# Mutational analysis of a nanobody designed against a Bacteroidota response regulator

Target, a response regulator or one domain of it: MKNSKKTILVIEDEDFISGLIAKSLREEGYNVIVTSDYKSSIKVIDTAIIDLIVSDVMLPYTGGLDIAEYVKNDARNKDVPVILVTGMDKDVISTTAINVTAILSKPFDMLELVDLVNNSLSRKPAKNEGTGQ

Starting nanobody (VHH), 119 residues: QVQLVESGGGLVQAGGTLKLSCAASGSDFTIDIMAWYRQAPGKQRELVASIAYDGFARYADSVKGRFTISKDNAENTLYLRMNSLKPEDTAVYYCKALVIIRGELEDYWGQGTQVTVSS

Co-folded model of the target and the binder:
Amino acid sequence: MKNSKKTILVIEDEDFISGLIAKSLREEGYNVIVTSDYKSSIKVIDTAIIDLIVSDVMLPYTGGLDIAEYVKNDARNKDVPVILVTGMDKDVISTTAINVTAILSKPFDMLELVDLVNNSLSRKPAKNEGTGQ
Amino acid sequence: QVQLVESGGGLVQAGGTLKLSCAASGSDFTIDIMAWYRQAPGKQRELVASIAYDGFARYADSVKGRFTISKDNAENTLYLRMNSLKPEDTAVYYCKALVIIRGELEDYWGQGTQVTVSS
Repeated sequence: MKNSKKTILVIEDEDFISGLIAKSLREEGYNVIVTSDYKSSIKVIDTAIIDLIVSDVMLPYTGGLDIAEYVKNDARNKDVPVILVTGMDKDVISTTAINVTAILSKPFDMLELVDLVNNSLSRKPAKNEGTGQ
Repeated sequence: QVQLVESGGGLVQAGGTLKLSCAASGSDFTIDIMAWYRQAPGKQRELVASIAYDGFARYADSVKGRFTISKDNAENTLYLRMNSLKPEDTAVYYCKALVIIRGELEDYWGQGTQVTVSS
């Protein structure tokens, strides 16, 4: 039997925030890998099978936009959804973030992130809203 | 420094089975993620399977249900059991490890082992 657990890479340099994100996604049944910088993230992306990436836009030295571009240009990973988390103006990010699946504005609540992840993977939690909304 | 050495490759008939091994050696390292890649002649190297430190394994679609990745943490050895081998599995198989050395994540590759599946 194949493991049906999806793997999410969370890229966030603030330990408290990455811990909250990872905890919330693990409670949803995901396997979660956490990295805090571009170099480590690329090594993980190259070595593990990742189903979705959640990245802060503002990382030390390079940002989540650079992660999204790397993923898009990688033949194996080009279809992996990337969600950017940002405090920047969505209009500014949208004009430069053409390689991403979604943008989540800070501040956000964890349910908002979980819903976005579930929808991006075409996955419904056990608490599916069921209304077709 | 970390050294990875693959073994177990060879010639096998289609439908057959092989088990590859990859031994990691060195000092003062912790293995984070290990993986098998393969490269057929004239093709790009592709990820076959990966396994995290806690044993969580993932597979490329082309090998799901036929290949099993596993590891022995006490021996720092990675395995790939390959069942129902097909001619398209013919490739050089490479072991890769992401290790933590002095707080930094570094990648290391083995030299590869040839697997040849005859029809």

The site comprised a target helix bearing Ser40, Lys43, Val44, Asp46 and Thr47, together with neighbouring strands and loops. The binder's CDR3 and CDR1 lay against the helix, its CDR2 reached target Lys5, Thr7, Asn31, Ile49 and Asp51, and its framework touched target Asp46, Ile49 and Arg76.

All structures and binding outcomes came from computation, and none was measured. Numbering runs sequentially along each chain and follows no antibody scheme. Each mutant was made from, and compared with, the current lead, initially the starting nanobody.

## Mutant 1

The mutations p.Ile33Val and p.Leu105His sent computed binding sharply down. Binder Ile33 (CDR1) had rested against target Val44 and Thr47, and binder Leu105 (CDR3) against target Ser40 and Lys43. The mutant could not be placed reliably. A shorter side chain and a more polar one may together have loosened the hold on the helix.

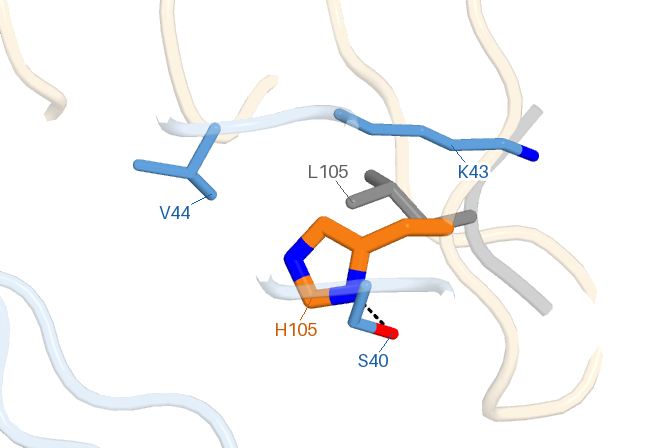
Close-up of p.Leu105His with target Ser40, Lys43 and Val44, showing the old side chain in gray, the new in orange and target residues in blue. Throughout, dashed lines are the polar contacts of just the one model drawn; the text goes by what most predictions agree on, which may be fewer bonds.

## Mutant 2

Combining p.Phe56Thr with p.Asp107Glu was predicted to weaken binding greatly. Binder Phe56 (CDR2) had lain against target Lys5 and Asn31, while binder Asp107 (CDR3) formed a salt bridge with target Lys43. Glutamate keeps the charge but extends it farther; without a dependable pose, neither mutation could be singled out.

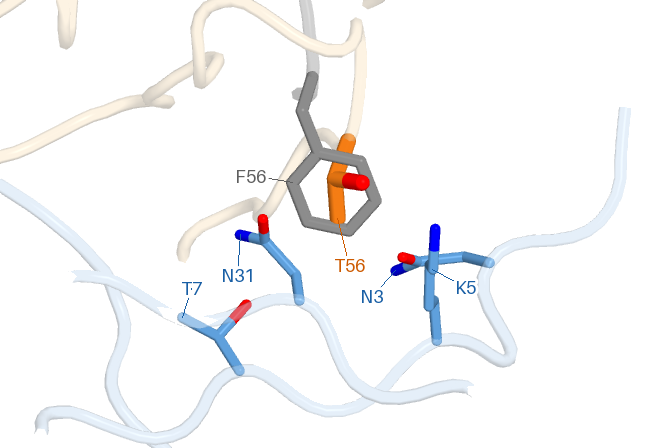
The p.Phe56Thr mutation beside target Lys5, Thr7 and Asn31.

## Mutant 3

With p.Ser50Arg and p.Arg58Gly, both in CDR2, computed binding went far down, and placement became uncertain. Binder Arg58 had hydrogen-bonded to target Thr7 and the Ile49 backbone, leaned on Ile49 and paired with Asp51. Glycine has no side chain for this work, and arginine may have crowded the space where binder Ser50 grazed target residues 47–49.

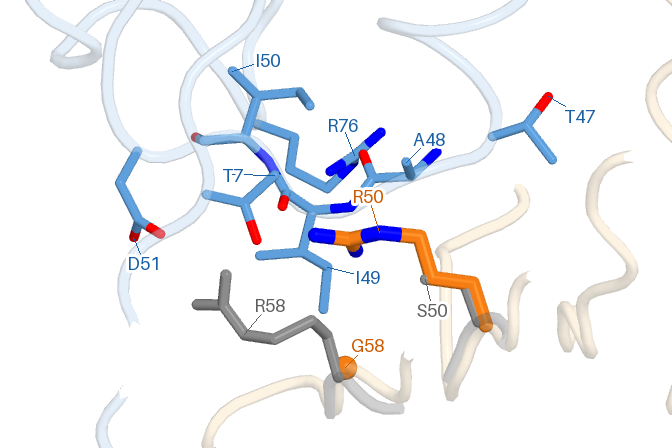
The p.Arg58Gly and p.Ser50Arg mutations overlaid on the lead's pose, near target Thr47, Ile49 and Asp51.

## Mutant 4

Together, p.Ala35Phe, p.Ser50Asn, p.Leu105Pro and p.Asp107Leu were predicted to weaken binding severely. No reliable complex emerged. Two small binder residues near target Thr47 had grown, proline constrained the CDR3 backbone, and leucine removed the charge facing target Lys43. Any of these could have contributed.

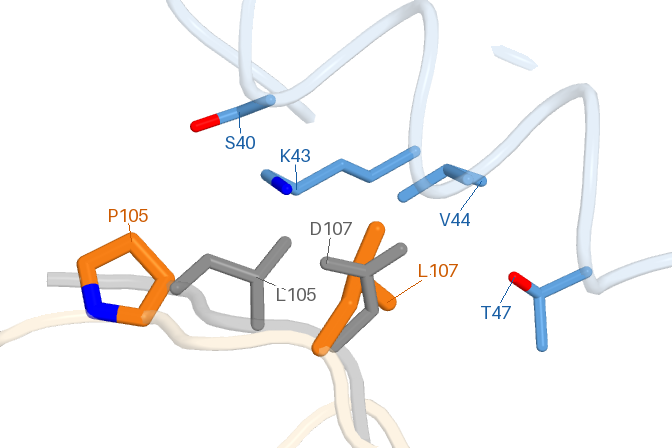
The p.Leu105Pro and p.Asp107Leu mutations on the lead's pose, with target Ser40, Lys43 and Val44.

## Mutant 5

Computed binding went down with p.Phe56Val and p.Arg58Lys. Binder Val56 still touched target Asn31 but no longer Lys5. Binder Lys58 kept the target Asp51 salt bridge and Ile49 packing, but traded the hydrogen bonds to target Thr7 and the Ile49 backbone for one to the Lys5 backbone. Binder Ile33 also lost target Thr47. Lysine's single amino group apparently could not reproduce the network of arginine's broad guanidinium group.

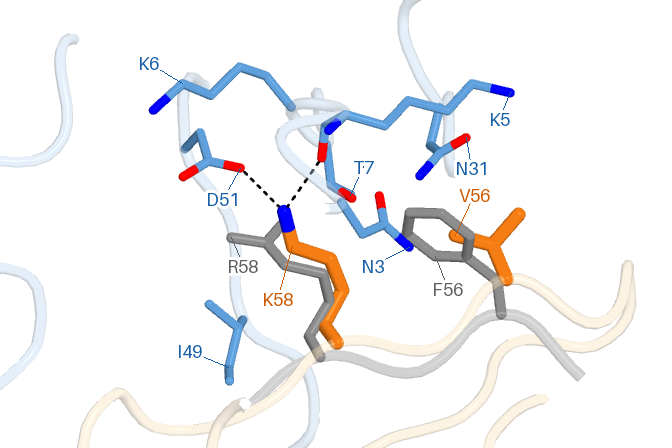
The p.Arg58Lys and p.Phe56Val mutations among target Lys5, Thr7, Asn31, Ile49 and Asp51.

## Mutant 6

The CDR2 mutations p.Ser50Arg, p.Phe56Trp, p.Arg58Thr and p.Tyr59Trp drove computed binding steeply down and left the pose unresolved. Threonine at binder position 58 could not form the salt bridge to target Asp51, and the other three mutations added bulk that may have been hard to accommodate.

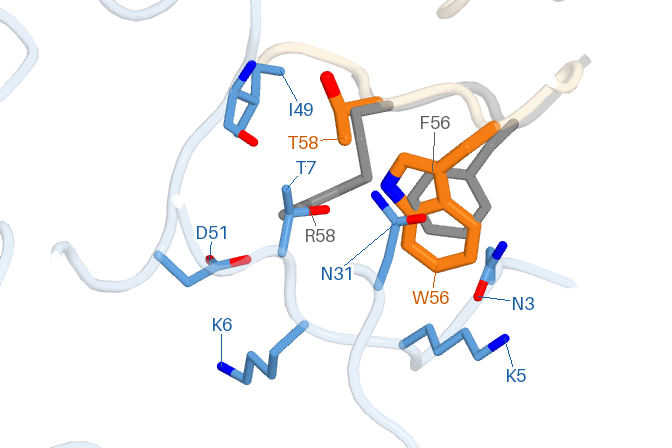
The p.Arg58Thr and p.Phe56Trp mutations superposed on the lead's pose, near target Lys5, Asn31 and Asp51.

## Mutant 7

Pairing p.Ile33Val with p.Phe56Thr was predicted to weaken binding substantially. Both shrank binder side chains that had rested on the target, one on Val44 and Thr47, the other on Lys5 and Asn31. Thinner packing at two places was a plausible cause, though no trustworthy pose was available to check it.

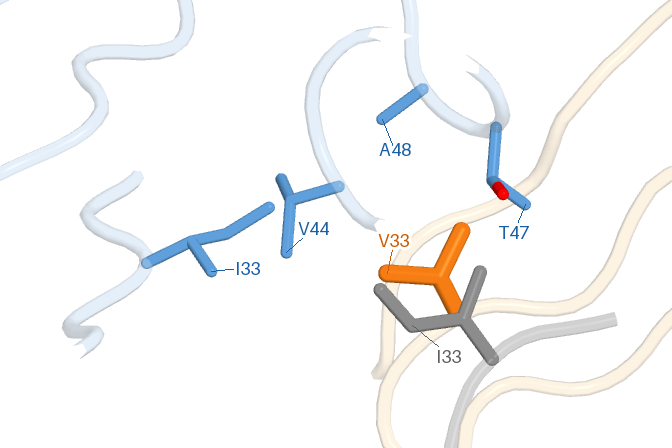
The binder's p.Ile33Val mutation facing target Val44, Thr47 and Ala48.

## Mutant 8

After p.Ser50Ala and p.Asp107Asn, computed binding went down heavily, with no settled pose. Both preserved approximate size while changing chemistry: the first removed a hydroxyl near target residues 47–49, and the second neutralized the partner of target Lys43. Polar groups therefore seemed to matter at one or both positions.

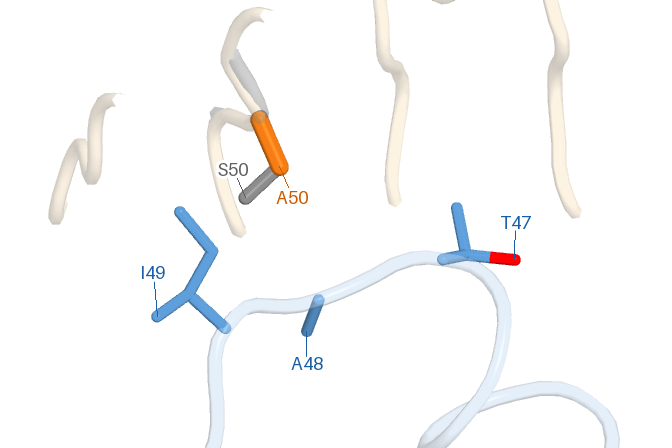
The p.Ser50Ala mutation placed on the lead's pose beside target Thr47, Ala48 and Ile49.

## Mutant 9

The set p.Ala35Leu, p.Ala57Gly, p.Tyr59Phe and p.Leu105Val was predicted to weaken binding. Of the original binder residues, only Leu105 had made substantial contact, with target Ser40 and Lys43. Valine's shorter reach may have mattered, but the mutant's placement was too uncertain to tell.

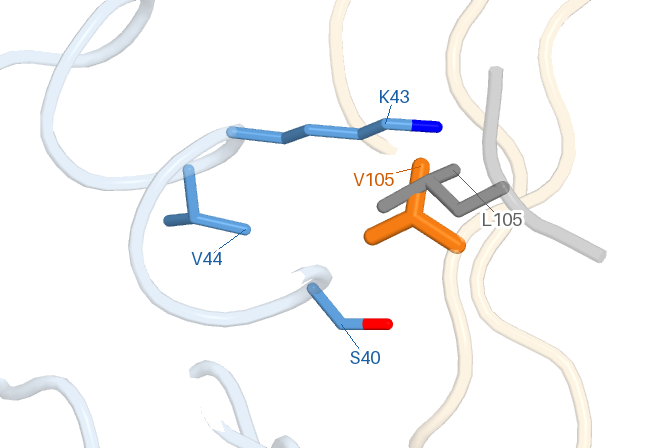
The p.Leu105Val mutation near target Ser40, Lys43 and Val44.

## Mutant 10

Computed binding went far down with p.Ile33Val, p.Arg58Leu, p.Tyr59Thr and p.Leu98Ser. Binder Leu98 (CDR3) had covered target Lys43, Val44 and Thr47, and serine offers little nonpolar surface in its place. Leucine at binder position 58 also lacked arginine's charge and hydrogen-bond donors. No credible pose was found.

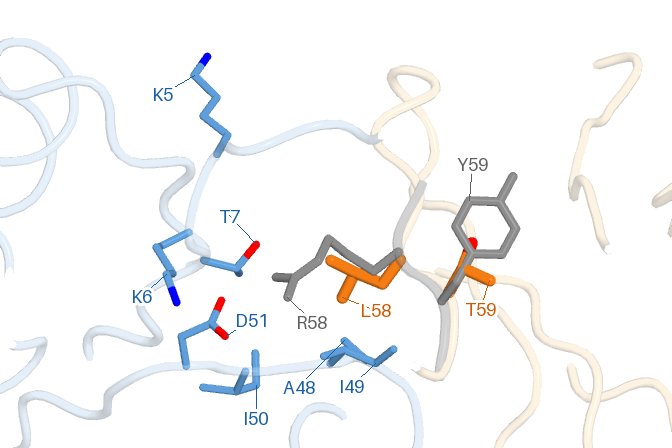
The p.Arg58Leu and p.Tyr59Thr mutations laid onto the lead's pose, with target Thr7, Ile49 and Asp51.

## Mutant 11

Introducing p.Arg58Gln, p.Leu98Met, p.Leu105Tyr and p.Glu106Asp was predicted to weaken binding greatly, and the complex was poorly defined. Glutamine can donate hydrogen bonds but offers target Asp51 no countercharge. Both binder leucines on the target helix changed shape too, while binder Glu106 had only brushed target Lys43. The starting nanobody remained the current lead.

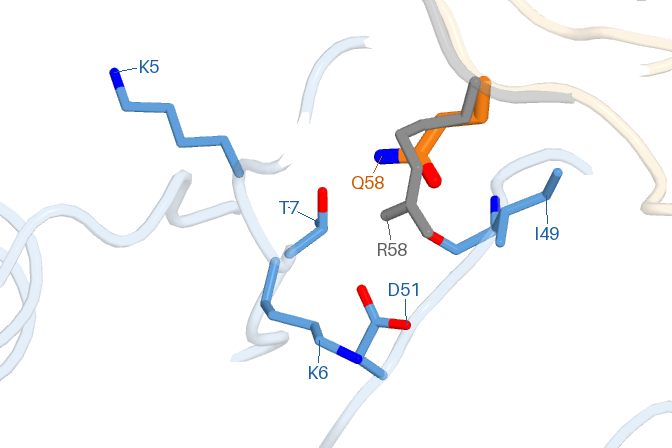
The p.Arg58Gln mutation set on the lead's pose, near target Thr7, Ile49 and Asp51.

## Mutant 12

With p.Asp32Lys, p.Ala52Thr, p.Tyr53Asp and p.Phe56Thr, computed binding went up. Binder Thr52 (CDR2) formed a hydrogen bond to target Asn31, where alanine had made no stable contact, and binder Thr56 retained the packing on target Lys5 and Asn31. Binder positions 32 and 53 had no persistent contact before or after. The backbone of binder Leu105 gained a hydrogen bond to target Lys43, while binder Asp107 lost its salt bridge.

The new hydroxyl at position 52 may have helped, but was not tested alone. Since p.Phe56Thr had also appeared in mutants 2 and 7, it was evidently tolerable in some combinations. All four mutations were carried forward into the current lead.

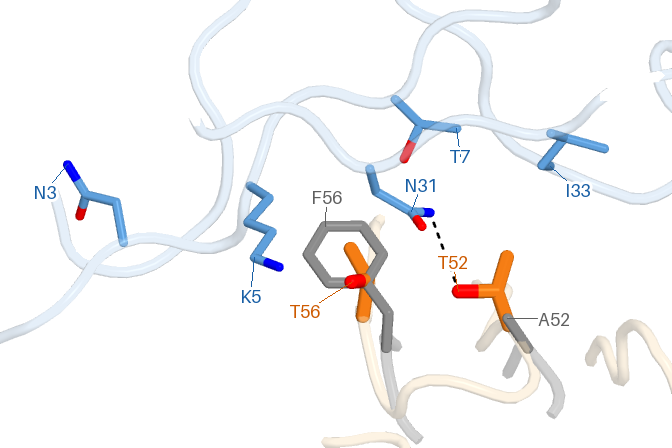
The p.Phe56Thr and p.Ala52Thr mutations beside target Lys5, Thr7 and Asn31.

## Mutant 13

The pair p.Ser50Leu and p.Asp54Ser sent computed binding sharply down. In the current lead, binder Ser50 sat against target Ala48 and hydrogen-bonded to the target Ile49 backbone, whereas binder Asp54 (CDR2) only skimmed target Lys5 and Asn31. Bulkier, hydroxyl-free leucine seemed the likelier cause, although the mutant gave no reliable pose.

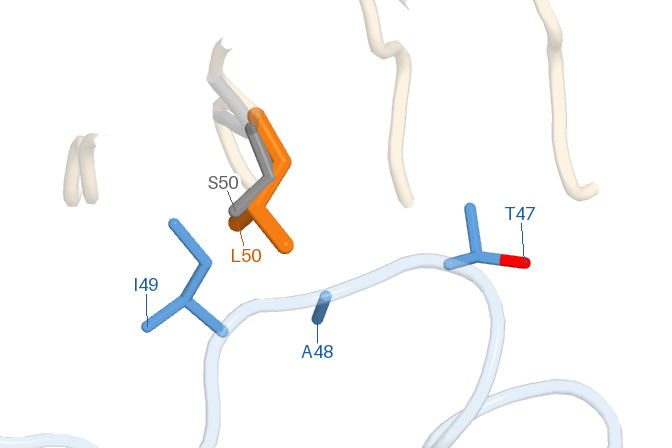
The p.Ser50Leu mutation overlaid on the lead's pose, with target Thr47, Ala48 and Ile49.

## Mutant 14

Combining p.Thr52Tyr with p.Asp54Asn was predicted to strengthen binding. Binder Tyr52 spread across target Thr7, Asn31, Ile33 and Ala48 and hydrogen-bonded to the target Ile49 backbone. Binder Asn54 took over the hydrogen bond to target Asn31. The ring appeared to fill space that threonine had left open, while its neighbour preserved the polar link.

Binder Ser50 moved its hydrogen bond from the backbone of target Ile49 to that of Thr47, and binder Arg58 regained its bonds to target Thr7 and the Ile49 backbone. Binder Ile33 and Ser50 both left target Ala48. This mutant became the current lead.

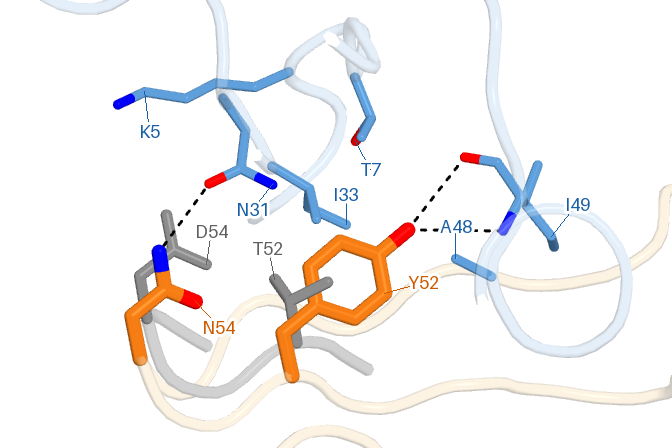
The p.Thr52Tyr and p.Asp54Asn mutations with target Thr7, Asn31, Ile33, Ala48 and Ile49.

## Mutant 15

Computed binding went far down with p.Lys32Tyr, p.Tyr52Thr, p.Val99Ala and p.Asp107Glu. Binder Tyr32 (CDR1) gained contact with target Ile33 and a hydrogen bond to the target Val34 backbone, but binder Thr52 touched only target Ile33. Binder Ser50 and Arg58 lost the bonds acquired in mutant 14, and position 99 stayed out of contact.

The current lead again had the salt bridge from binder Asp107 to target Lys43. Glu107 merely rested against that lysine and approached the like-charged target Asp46. The new contacts, including a bond from the binder Leu105 backbone to target Lys43, apparently could not compensate.

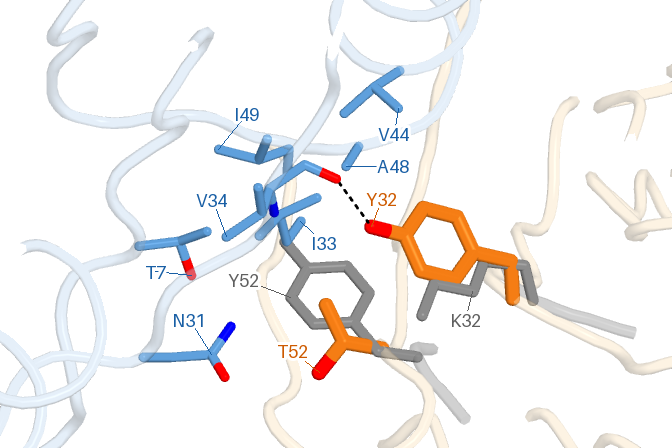
The p.Tyr52Thr and p.Lys32Tyr mutations near target Asn31, Ile33, Val34 and Ala48.

## Mutant 16

The mutations p.Tyr52Thr, p.Asn54Gly, p.Gly55Glu and p.Asp107Asn were predicted to weaken binding severely, and no dependable pose remained. They removed the binder's ring at position 52, its amide bonded to target Asn31 and its charge opposite target Lys43. Binder Gly55 had made no lasting contact, though replacing it may have strained the loop.

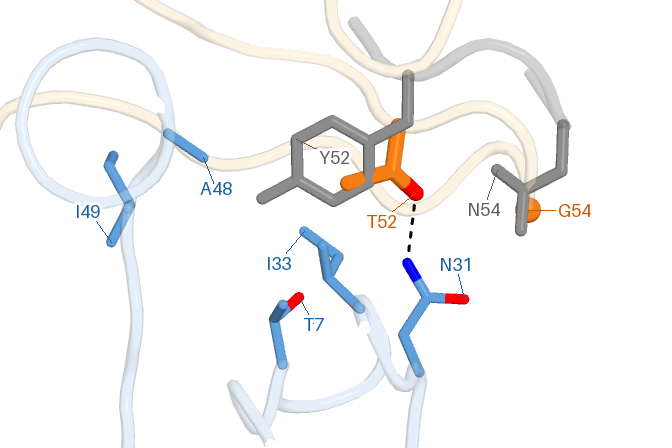
The p.Tyr52Thr and p.Asn54Gly mutations on the lead's pose, beside target Thr7, Asn31 and Ile33.

## Mutant 17

With p.Ile33Val and p.Asp107Glu, computed binding went down. Binder Val33 kept target Thr47 but no longer reached Val44, and binder Glu107 only grazed target Lys43, although the binder Leu105 backbone gained a hydrogen bond to it. Removing one carbon and adding another each appeared to cost a contact, suggesting that length mattered at both positions.

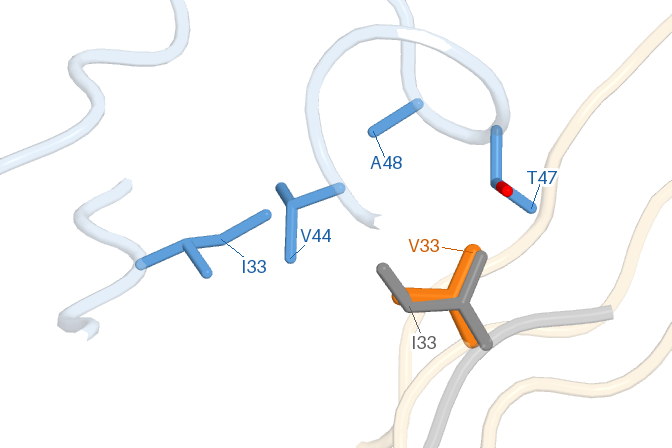
The binder's p.Ile33Val mutation opposite target Val44, Thr47 and Ala48.

## Mutant 18

Together, p.Ile33Tyr and p.Ser50Ile sent computed binding steeply down. Binder Tyr33 hydrogen-bonded to the side chain and backbone of target Thr47 and lay against Thr47 and Ala48, but left Val44. Binder Ile50 touched target Ala48 and Ile49 without serine's hydrogen bond. In the framework, binder Tyr37 switched from the backbone of target Asp46 to that of Thr47, and binder Leu47 lost target Arg76. Binder Arg58 also lost its bond to target Thr7. The added bulk probably shifted the whole interface.

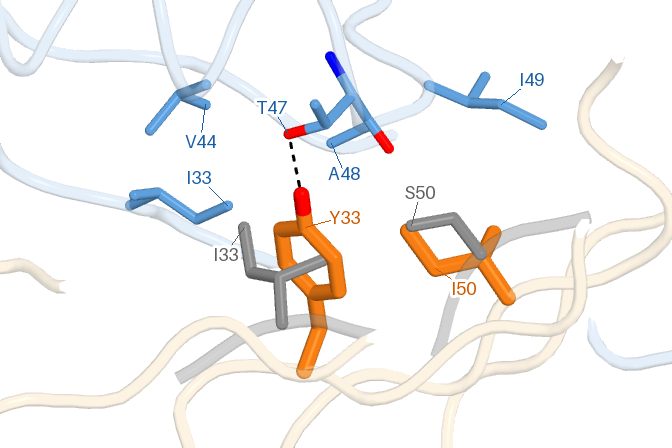
The binder's p.Ile33Tyr and p.Ser50Ile mutations with target Val44, Thr47, Ala48 and Ile49.

## Best design and what the target favors

Mutant 14 was the best design, differing from the start by p.Asp32Lys, p.Ala52Tyr, p.Tyr53Asp, p.Asp54Asn and p.Phe56Thr. Its computed binding was far stronger than that of the starting nanobody, and its interface was modelled with moderate confidence.

Final sequence: QVQLVESGGGLVQAGGTLKLSCAASGSDFTIKIMAWYRQAPGKQRELVASIYDNGTARYADSVKGRFTISKDNAENTLYLRMNSLKPEDTAVYYCKALVIIRGELEDYWGQGTQVTVSS

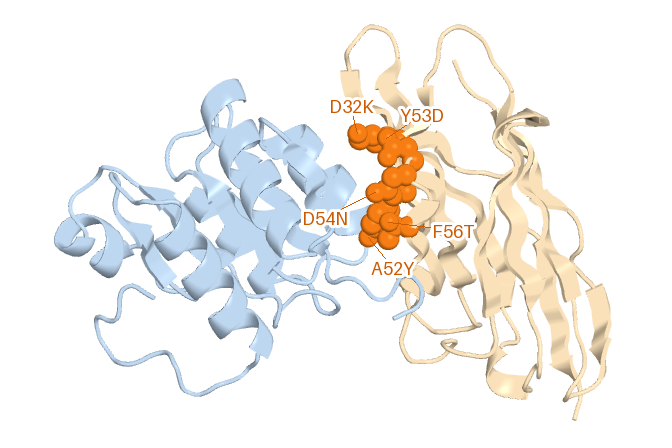
The whole final complex, with the target in pale blue, the binder in pale orange and side chains that differ from the start as orange spheres.

No mutation was tested alone, so preferences at single positions remained inferences. Along the target helix, the predictions favored medium-sized aliphatic side chains at binder Ile33, Leu98 and Leu105, with the short acid Asp107 facing target Lys43. Binder Lys96 bonded to target Thr47, and framework Tyr37 and Leu47 also contributed contacts, but these three were never varied.

In CDR2, the predictions favored small, polar Ser50, an aromatic hydrogen-bond donor at position 52 between target Ile33 and Ala48, and an amide at position 54 for target Asn31. Threonine sufficed at position 56. Binder Arg58 linked target Thr7, Ile49 and Asp51, and even lysine did not reproduce its contacts. The predictions argued against enlarging binder position 50, resizing Ile33, replacing Arg58 or the CDR3 leucines, removing the Tyr52 ring, and lengthening or neutralizing Asp107.